A protein surface that mixes acidic, basic and greasy side chains poses an awkward problem: a binder must cover the greasy patches without stranding a charge or meeting it with a like one. Here that surface belonged to a MarR family DNA-binding transcriptional regulator from Alphaproteobacteria, and the binder was an antibody Fv. All structures and binding outcomes below were computed, and none was measured in an assay.

Target sequence: MRPFGLTNGQLSLMMALNRSEPPAIGRLAPFLGMDPSTLTAAVKPLSRRGLLVVEPDPDDGRSRLLRITPEGVSLLREAAEAWREAHAELDSALPAGLPAELRDGLALLADLP

Starting Fv: VH: DVQLQESGPSLVKPSQTLSLTCSVTGDSITSGLWSWIRKFPGNRLEYMGYVSPGGSPHYNPSLKSRISITRDTSKNQYYLDLNSVTTEDTATYYCANLPYDYWGQGTLVTVSA VL: DIVLTQSPATLSVTPGNSVSLSCRASQSISVFSHWYQQKSHESPRLLIKYNLQRASGIPSRFRGRGRGTRFRLSINSVETEDFGMYFCQQASPDYYTFGGGTKLEIK

Predicted complex (target, then binder):
Amino acid sequence: MRPFGLTNGQLSLMMALNRSEPPAIGRLAPFLGMDPSTLTAAVKPLSRRGLLVVEPDPDDGRSRLLRITPEGVSLLREAAEAWREAHAELDSALPAGLPAELRDGLALLADLP
Amino acid sequence: DVQLQESGPSLVKPSQTLSLTCSVTGDSITSGLWSWIRKFPGNRLEYMGYVSPGGSPHYNPSLKSRISITRDTSKNQYYLDLNSVTTEDTATYYCANLPYDYWGQGTLVTVSA
Amino acid sequence: DIVLTQSPATLSVTPGNSVSLSCRASQSISVFSHWYQQKSHESPRLLIKYNLQRASGIPSRFRGRGRGTRFRLSINSVETEDFGMYFCQQASPDYYTFGGGTKLEIK
């Protein structure tokens, strides 16, 4: 994922945001195994690049929602395609040893809207 | 601070290819999304396309058959080629990042016999 | 295609008064709208991104609002430097469109 300027953690965060409704930061942090301050720090670089945006929750002024941008979705689609190409090469060259969670994560990328 | 500068011919004959260069300083073109936009007489703006951090081009569907956006990372430049131009392609051409924080000064290209 | 309709086409205002510019989308664009200012002989300047966020260096008198298909740009206490063209823009993956613009001019 380095050719896309993303760490594995940044990619995982963006994949978790690929949802019809933006999650609240408070609910997303435990889901990712992070405390909220760590998630907030991870969000800043991606927000500056225009890949995600933090918005106030209209139903709860204490809460903030985290939303992937159209640019973020486009970058995820490129990463998914690169993974599929690498996966096809690995299948032809090596026995299956790819971790199941990586396969599941990349399969979710294939369903991007 | 990021700066973008367009360069290229100001006059192109119909049926030829319009070719422009955007030079970027203050940031690497491999870390962002870099676009071309044009403004027609009468103040209509049109998005043309962009190149992603991975080097993949993305095009406005209305231009897809005749547009090419490429880059040279060693020169920190990206390029627009628009084939088979007509007088309807007369416009001021801008390079800009996404989400449009930084714009070049623009260059007027006239397509005339 | 997503069409953005800006209204009014021209808005005349006396400096010091407040105005609101309208942008309507033909289908929902969520919060993915942006607003630009363009003065004569200048490049466009980003004012508001993602519906609500002022771009760096933009005065607080500029405020965005809206969601879905209806978006507005408010300018409180218009200053003489604010006259010019204003464009809204929608963003979706690989497809970006601009509105036709509103000219803000001195009354």
């Amino acid at each position: 994922m380095r050719p896309f300027g993303l760490t594995n953690g940044q990619l995982s965060l963006m994949m978790a945001l690929n949802r019809s409704e933006p999650p609240a930061i408070g609910r997303l942090a435990p889901f990712l195994g992070m405390d909220p301050s760590t998630l907030t720090a991870a969000v800043k670089p991606l927000s500056r690049r225009g890949l995600l945006v933090v918005e106030p929750d209209p139903d709860d002024g204490r809460s903030r929602l985290l939303r992937i941008t159209p640019e973020g979705v486009s970058l995820l689609r490129e990463a998914a395609e690169a993974w599929r190409e690498a996966h096809a090469e690995l299948d032809s060259a090596l026995p299956a040893g790819l971790p199941a969670e990586l396969r599941d994560g990349l399969a979710l990328l294939a369903d991007l809207p | 601070d990021v700066q973008l500068q367009e360069s290229g011919p100001s006059l192109v004959k119909p049926s030829q290819t319009l070719s422009l260069t955007c030079s970027v300083t203050g940031d690497s073109i491999t870390s962002g999304l870099w676009s071309w936009i044009r403004k027609f007489p009468g103040n209509r703006l049109e998005y043309m396309g962009y190149v992603s951090p991975g080097g993949s081009p993305h095009y406005n569907p209305s231009l897809k058959s005749r547009i090419s956006i490429t880059r040279d990372t060693s020169k920190n430049q990206y390029y627009l080629d628009l084939n088979s131009v007509t007088t309807e392609d007369t416009a001021t051409y801008y390079c800009a990042n996404l989400p449009y924080d930084y714009w070049g000064q623009g260059t007027l290209v006239t397509v005339s016999a | 295609d997503i069409v953005l309709t800006q209204s009014p086409a021209t808005l005349s205002v006396t400096p010091g008064n407040s105005v609101s510019l309208s942008c309507r989308a033909s289908q929902s664009i969520s919060v993915f709208s942006h607003w630009y200012q363009q003065k004569s002989h200048e490049s466009p300047r980003l004012l508001i991104k993602y519906n609500l966020q002022r771009a760096s260096g933009i005065p607080s008198r500029f405020r965005g609002r809206g969601r879905g298909t209806r978006f507005r740009l408010s300018i409180n206490s218009v200053e003489t430097e604010d006259f010019g063209m204003y464009f809204c823009q929608q963003a979706s993956p690989d497809y970006y469109t601009f509105g036709g613009g509103t000219k803000l001019e001195i009354k």

Numbering runs sequentially along each chain; binder residues are marked VH or VL. In the starting model, VH met the target's helical Glu71, Leu75 and Glu78. VL covered the neighbouring Pro70 and Val73, the loop residue Thr69 and the strand residues Val53 and Arg67, and also hydrogen-bonded to Glu71.

Computationally, the mutant carrying VH Ser31 to Leu bound comparably to the starting design. This CDR-H1 position only grazed the target's Arg49 with either side chain, so the added hydrophobic bulk apparently had little to rest against. The swap was dropped.

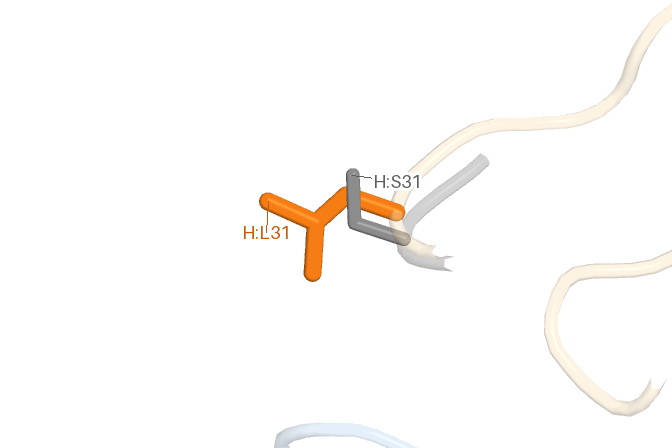
VH Ser31 to Leu, with no target residue near enough to draw; close-ups show old side chains in gray, new ones in orange and target residues in blue. These views use one predicted model apiece and draw its polar contacts as dashes; the description keeps to bonds found in a majority of the models.

With VH Pro53 to Val, VH Pro99 to Val and VL Ser92 to Thr together, predicted affinity was higher. In CDR-H2, proline had rested on the target's Leu75, whereas valine reached Phe4 as well, a natural match of nonpolar groups. VH Val99 in CDR-H3 newly brushed the target around Arg49 and Glu71, while VL position 92 in CDR-L3 still just skimmed Pro70. Nearby, VL Ala91 settled against Pro70 and VL Pro93 against Arg77, although VH His58 lost its hold on Glu78. No single swap could be credited, and all three entered the working design.

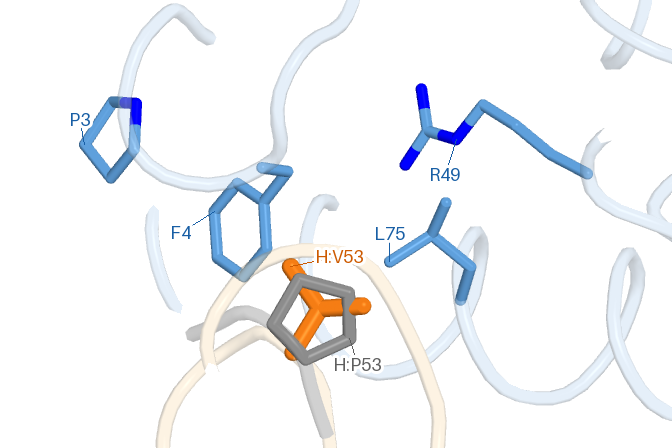
VH Pro53 to Val, with target Pro3, Phe4, Arg49 and Leu75.

Combining VH Ser52 to Thr, VH Gly54 to Val and VH Tyr100 to Val made predicted binding far weaker. VH Ser52 had hydrogen-bonded to the target's Glu78, VH Gly54 had lain near Phe4 and Glu78, and VH Tyr100 had grazed Arg48 and Arg49. The mutant could not be placed reliably. Branched side chains may have crowded CDR-H2, but the causes could not be separated, and the set was discarded.

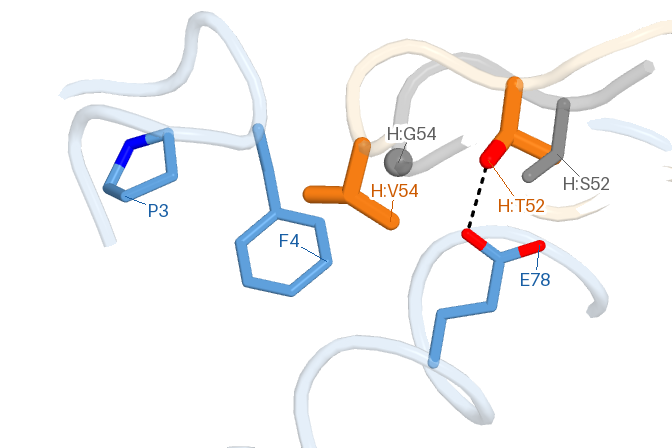
VH Gly54 to Val and VH Ser52 to Thr, with target Pro3, Phe4 and Glu78.

Against the target, the mutant with VH Ser52 to Asn, VH Ser56 to Asp and VL Ser30 to Gly performed far worse in the model than the working design. No dependable binding geometry emerged. The swaps replaced the hydroxyl that bonded to the target's Glu78, put a negative charge near that same carboxylate, and removed a CDR-L1 side chain beside the target's Arg67. Any of these could have mattered, and none was kept.

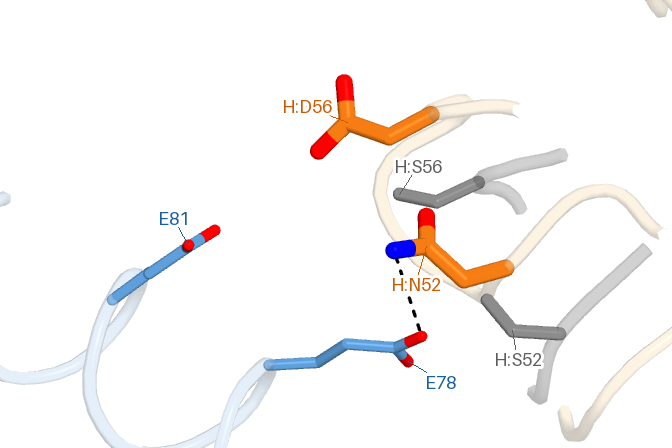
VH Ser52 to Asn and VH Ser56 to Asp, with target Glu78 and Glu81.

For this binder, VL Ser30 to Arg was predicted to hinder binding severely. The serine, initially hydrogen-bonded to the target's Arg67, touched it only lightly in the working design. A long, positive side chain there plausibly brought crowding and repulsion, though the mutant's placement was too uncertain to show either. Serine stayed.

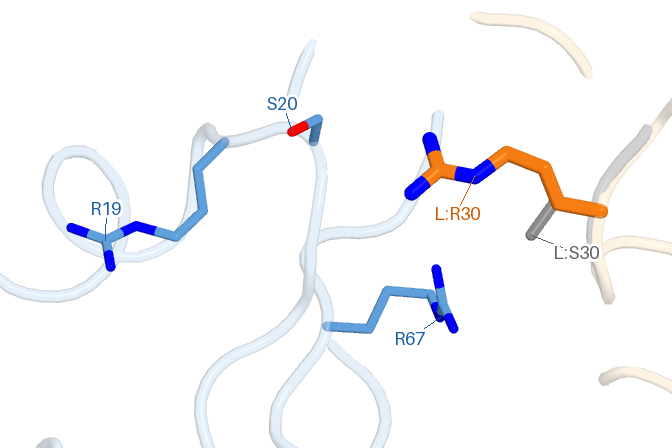
VL Ser30 to Arg, with target Arg19, Ser20 and Arg67.

The mutant carrying VL Pro93 to Thr was computed to bind much less favorably than the working design. This CDR-L3 proline had nestled against the target's Pro70, Val73, Ser74 and Arg77, and without it no convincing complex formed. Proline offers a nonpolar ring and also restrains its own backbone, so threonine may have cost both fit and loop shape. Proline was retained.

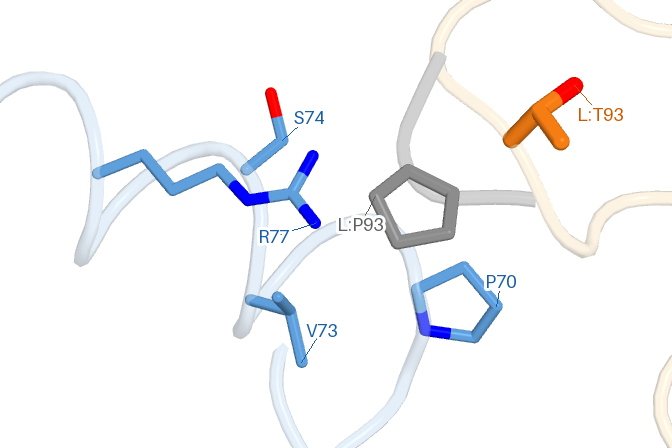
VL Pro93 to Thr laid onto the earlier design's pose, with target Pro70, Val73, Ser74 and Arg77.

With VH Gly54 to Asn, modelled affinity was far lower. Glycine had made only glancing contact with the target's Phe4 and Glu78, yet the mutant had no trustworthy pose. Taken with the earlier valine mutant, this suggested that the loop needed glycine's small size or backbone freedom. The swap was rejected.

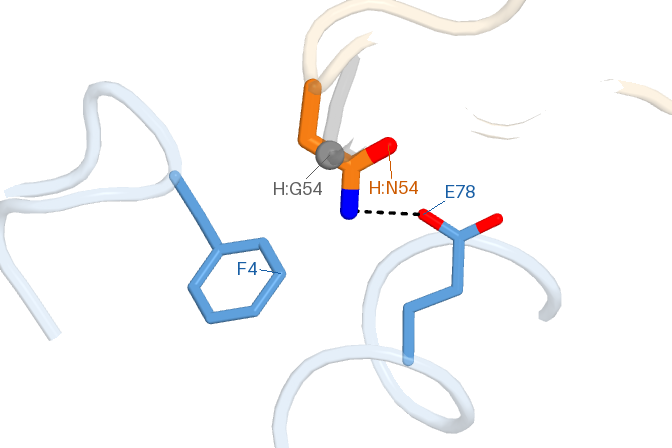
VH Gly54 to Asn, with target Phe4 and Glu78.

Together, VH Leu33 to Tyr, VH Ser56 to Ile and VL Tyr50 to Arg made computed binding much weaker. VH Leu33 in CDR-H1 had leaned on the target's Glu71, VH Ser56 had skirted Glu78, and VL Tyr50 in CDR-L2 had covered Val53 and Thr69. The new arrangement was unresolved. Extra bulk in VH, or a charge replacing an aromatic ring in VL, might have been responsible. All three were set aside.

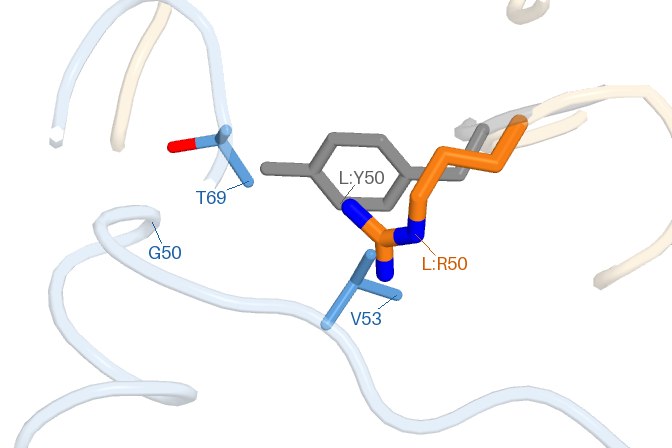
VL Tyr50 to Arg laid onto the earlier design's pose, with target Gly50, Val53 and Thr69.

The VH Leu33 to Ala mutant performed far worse than the working design in the prediction. It could not be positioned with confidence. Alanine was probably too short to fill the space that leucine had occupied against the target's Glu71, so leucine remained.

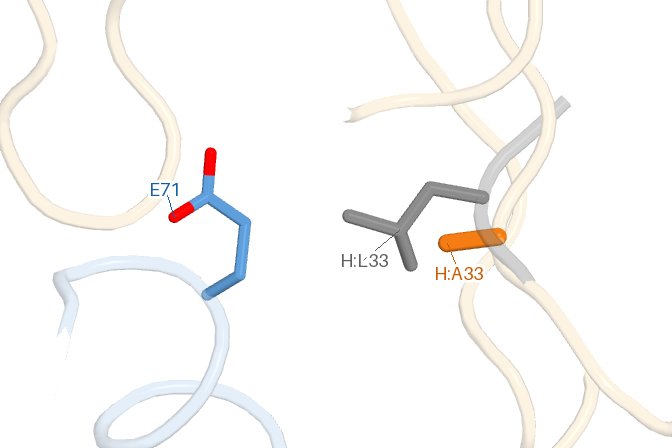
VH Leu33 to Ala, with target Glu71.

VL Ile29 to Glu was expected to help binding. Neither side chain at this CDR-L1 position made lasting contact with the target, so the effect seemed indirect. VL Phe32 shifted from the target's Thr69 and Pro70 onto Val53, and the framework residue VL Arg67 no longer sat close to the target's Arg67. Glutamate may have reshaped the loop or offset the local positive charge. It joined the working design.

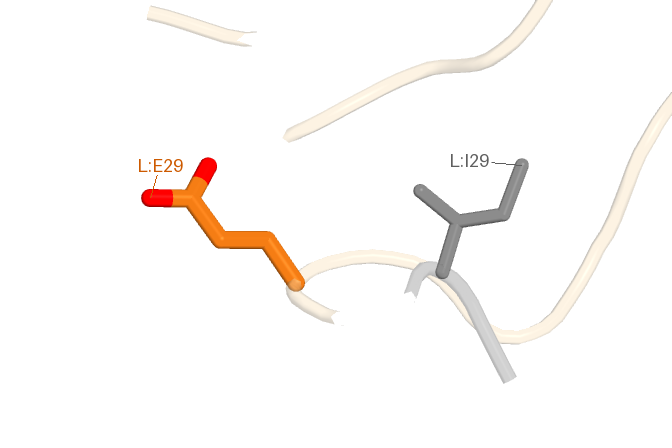
VL Ile29 to Glu, with the old binder laid onto the new pose and no target residue near enough to draw.

Computationally, the mutant carrying VH Ser56 to Tyr bound about as well as the working design. Tyrosine lay against the target's Glu78, which serine had scarcely reached, and VH His58 regained its hydrogen bond to that residue. Why the added contacts brought no gain was unclear, and the swap was not adopted.

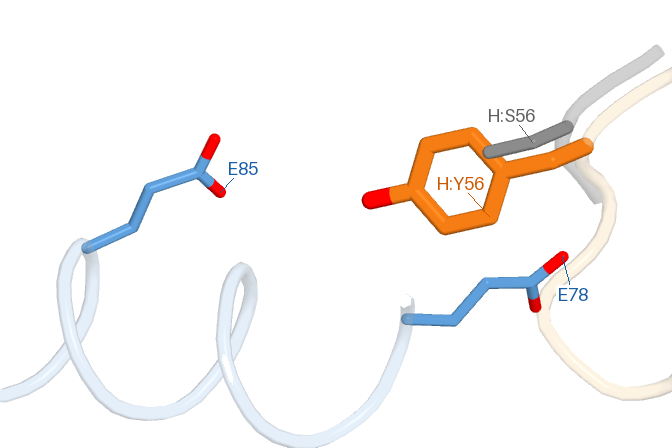
VH Ser56 to Tyr, with target Glu78 and Glu85.

With VH Leu33 to Gln, predicted affinity was higher. Leucine's packing against the target's Glu71 gave way to a hydrogen bond between glutamine and Ser74. Glutamine has similar bulk but a polar tip, which probably suited these polar surroundings. A need for medium size would also fit the alanine and tyrosine mutants, although tyrosine was never tested alone. Glutamine was carried forward.

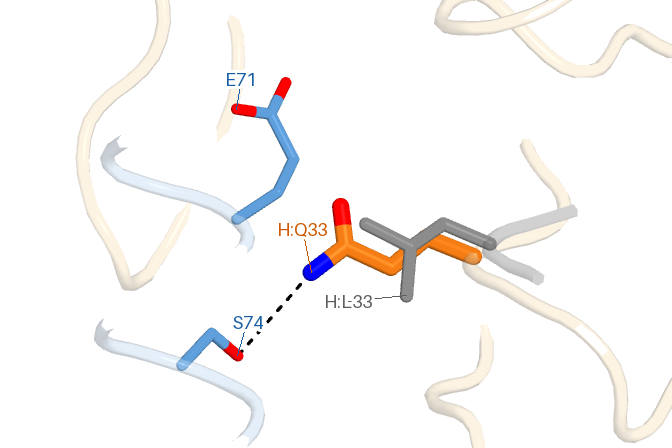
VH Leu33 to Gln, with target Glu71 and Ser74.

VL Phe32 to Val made modelled binding far weaker. The CDR-L1 ring had spanned the target's Val53, Glu55 and Arg67, whereas valine met only Pro70. New hydrogen bonds to the target's backbone, from VH Tyr100 to Arg48 and from VL Gln53 to Val54, did not compensate. A broad, flat side chain seemed to suit these strands, and phenylalanine stayed.

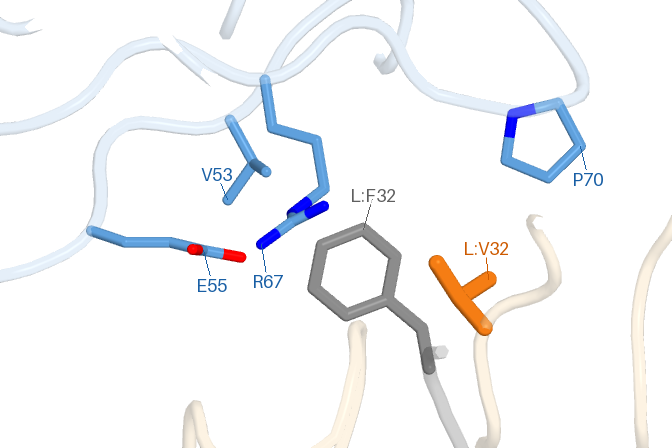
VL Phe32 to Val, with target Val53, Glu55, Arg67 and Pro70.

Against the target, the VL Val31 to Ser mutant was predicted to perform on par with the working design. Valine had rested against the target's Arg67 and serine made no persistent contact, so that CDR-L1 interaction seemed to contribute little. The working design was unchanged.

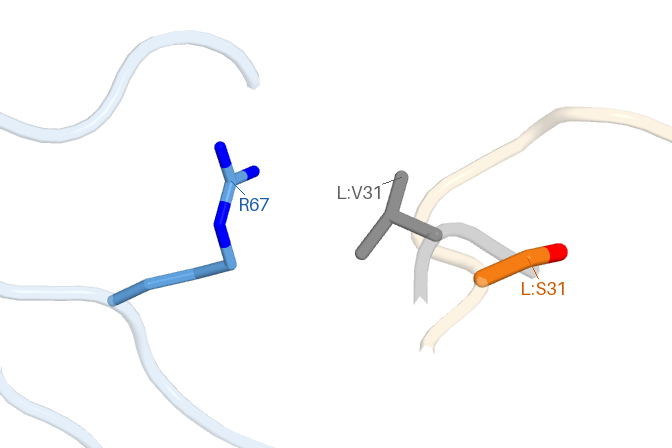
VL Val31 to Ser, with target Arg67.

VL Leu52 to Ser was binding-neutral in the calculation. Neither residue at this CDR-L2 position steadily engaged the target, which probably explained the indifference. Leucine was left in place.

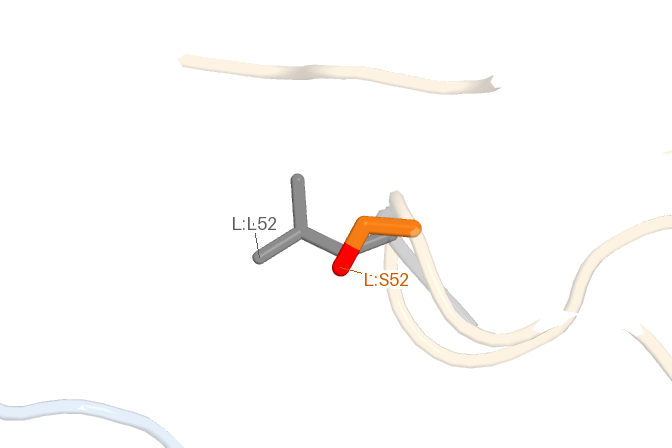
VL Leu52 to Ser, with no target residue near enough to draw.

The best design overall carried VH Leu33 to Gln, VH Pro53 to Val, VH Pro99 to Val, VL Ile29 to Glu and VL Ser92 to Thr. It was predicted to bind far better than the start, with moderate confidence in the modelled interface.

Final Fv: VH: DVQLQESGPSLVKPSQTLSLTCSVTGDSITSGQWSWIRKFPGNRLEYMGYVSVGGSPHYNPSLKSRISITRDTSKNQYYLDLNSVTTEDTATYYCANLVYDYWGQGTLVTVSA VL: DIVLTQSPATLSVTPGNSVSLSCRASQSESVFSHWYQQKSHESPRLLIKYNLQRASGIPSRFRGRGRGTRFRLSINSVETEDFGMYFCQQATPDYYTFGGGTKLEIK

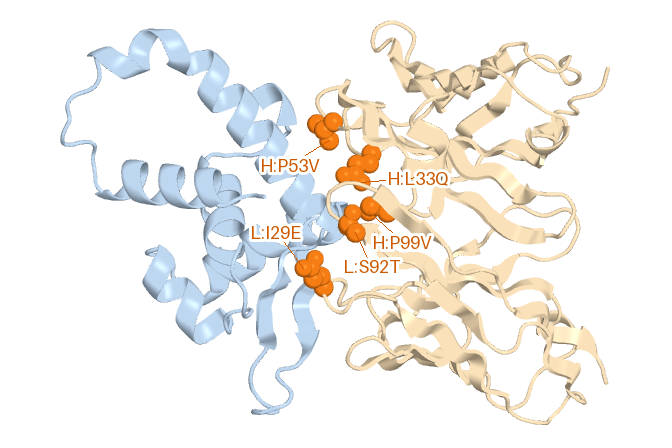
The whole final complex, with the target in pale blue, the binder in pale orange and side chains that differ from the start as orange spheres.

The predictions favored polar partners along the target's helix: VL Tyr96 hydrogen-bonding to Glu71, VH Gln33 and VH Tyr50 to Ser74, and VH Ser52 and the VH Gly54 backbone to Glu78, with VL Asp94 forming a salt bridge to Arg77. Around these they favored compact nonpolar residues, namely VH Val53 on Phe4 and Leu75, VH Val99 against Glu71, and VL Ala91 and VL Pro93 over Pro70. The strands were covered by aromatic rings at VL Phe32 and VL Tyr50, with an acidic VL Glu29 helping indirectly. Of these positions, single swaps supported VH 33 and 54 and VL 29, 32 and 93; the others rested on modelled contacts or combined swaps.

The predictions argued against adding a side chain at VH Gly54, trimming VH position 33 or VL Phe32, replacing VL Pro93, and placing more positive charge near the target's Arg67. Larger residues at VH positions 31 and 56, on the rim, offered no computed gain.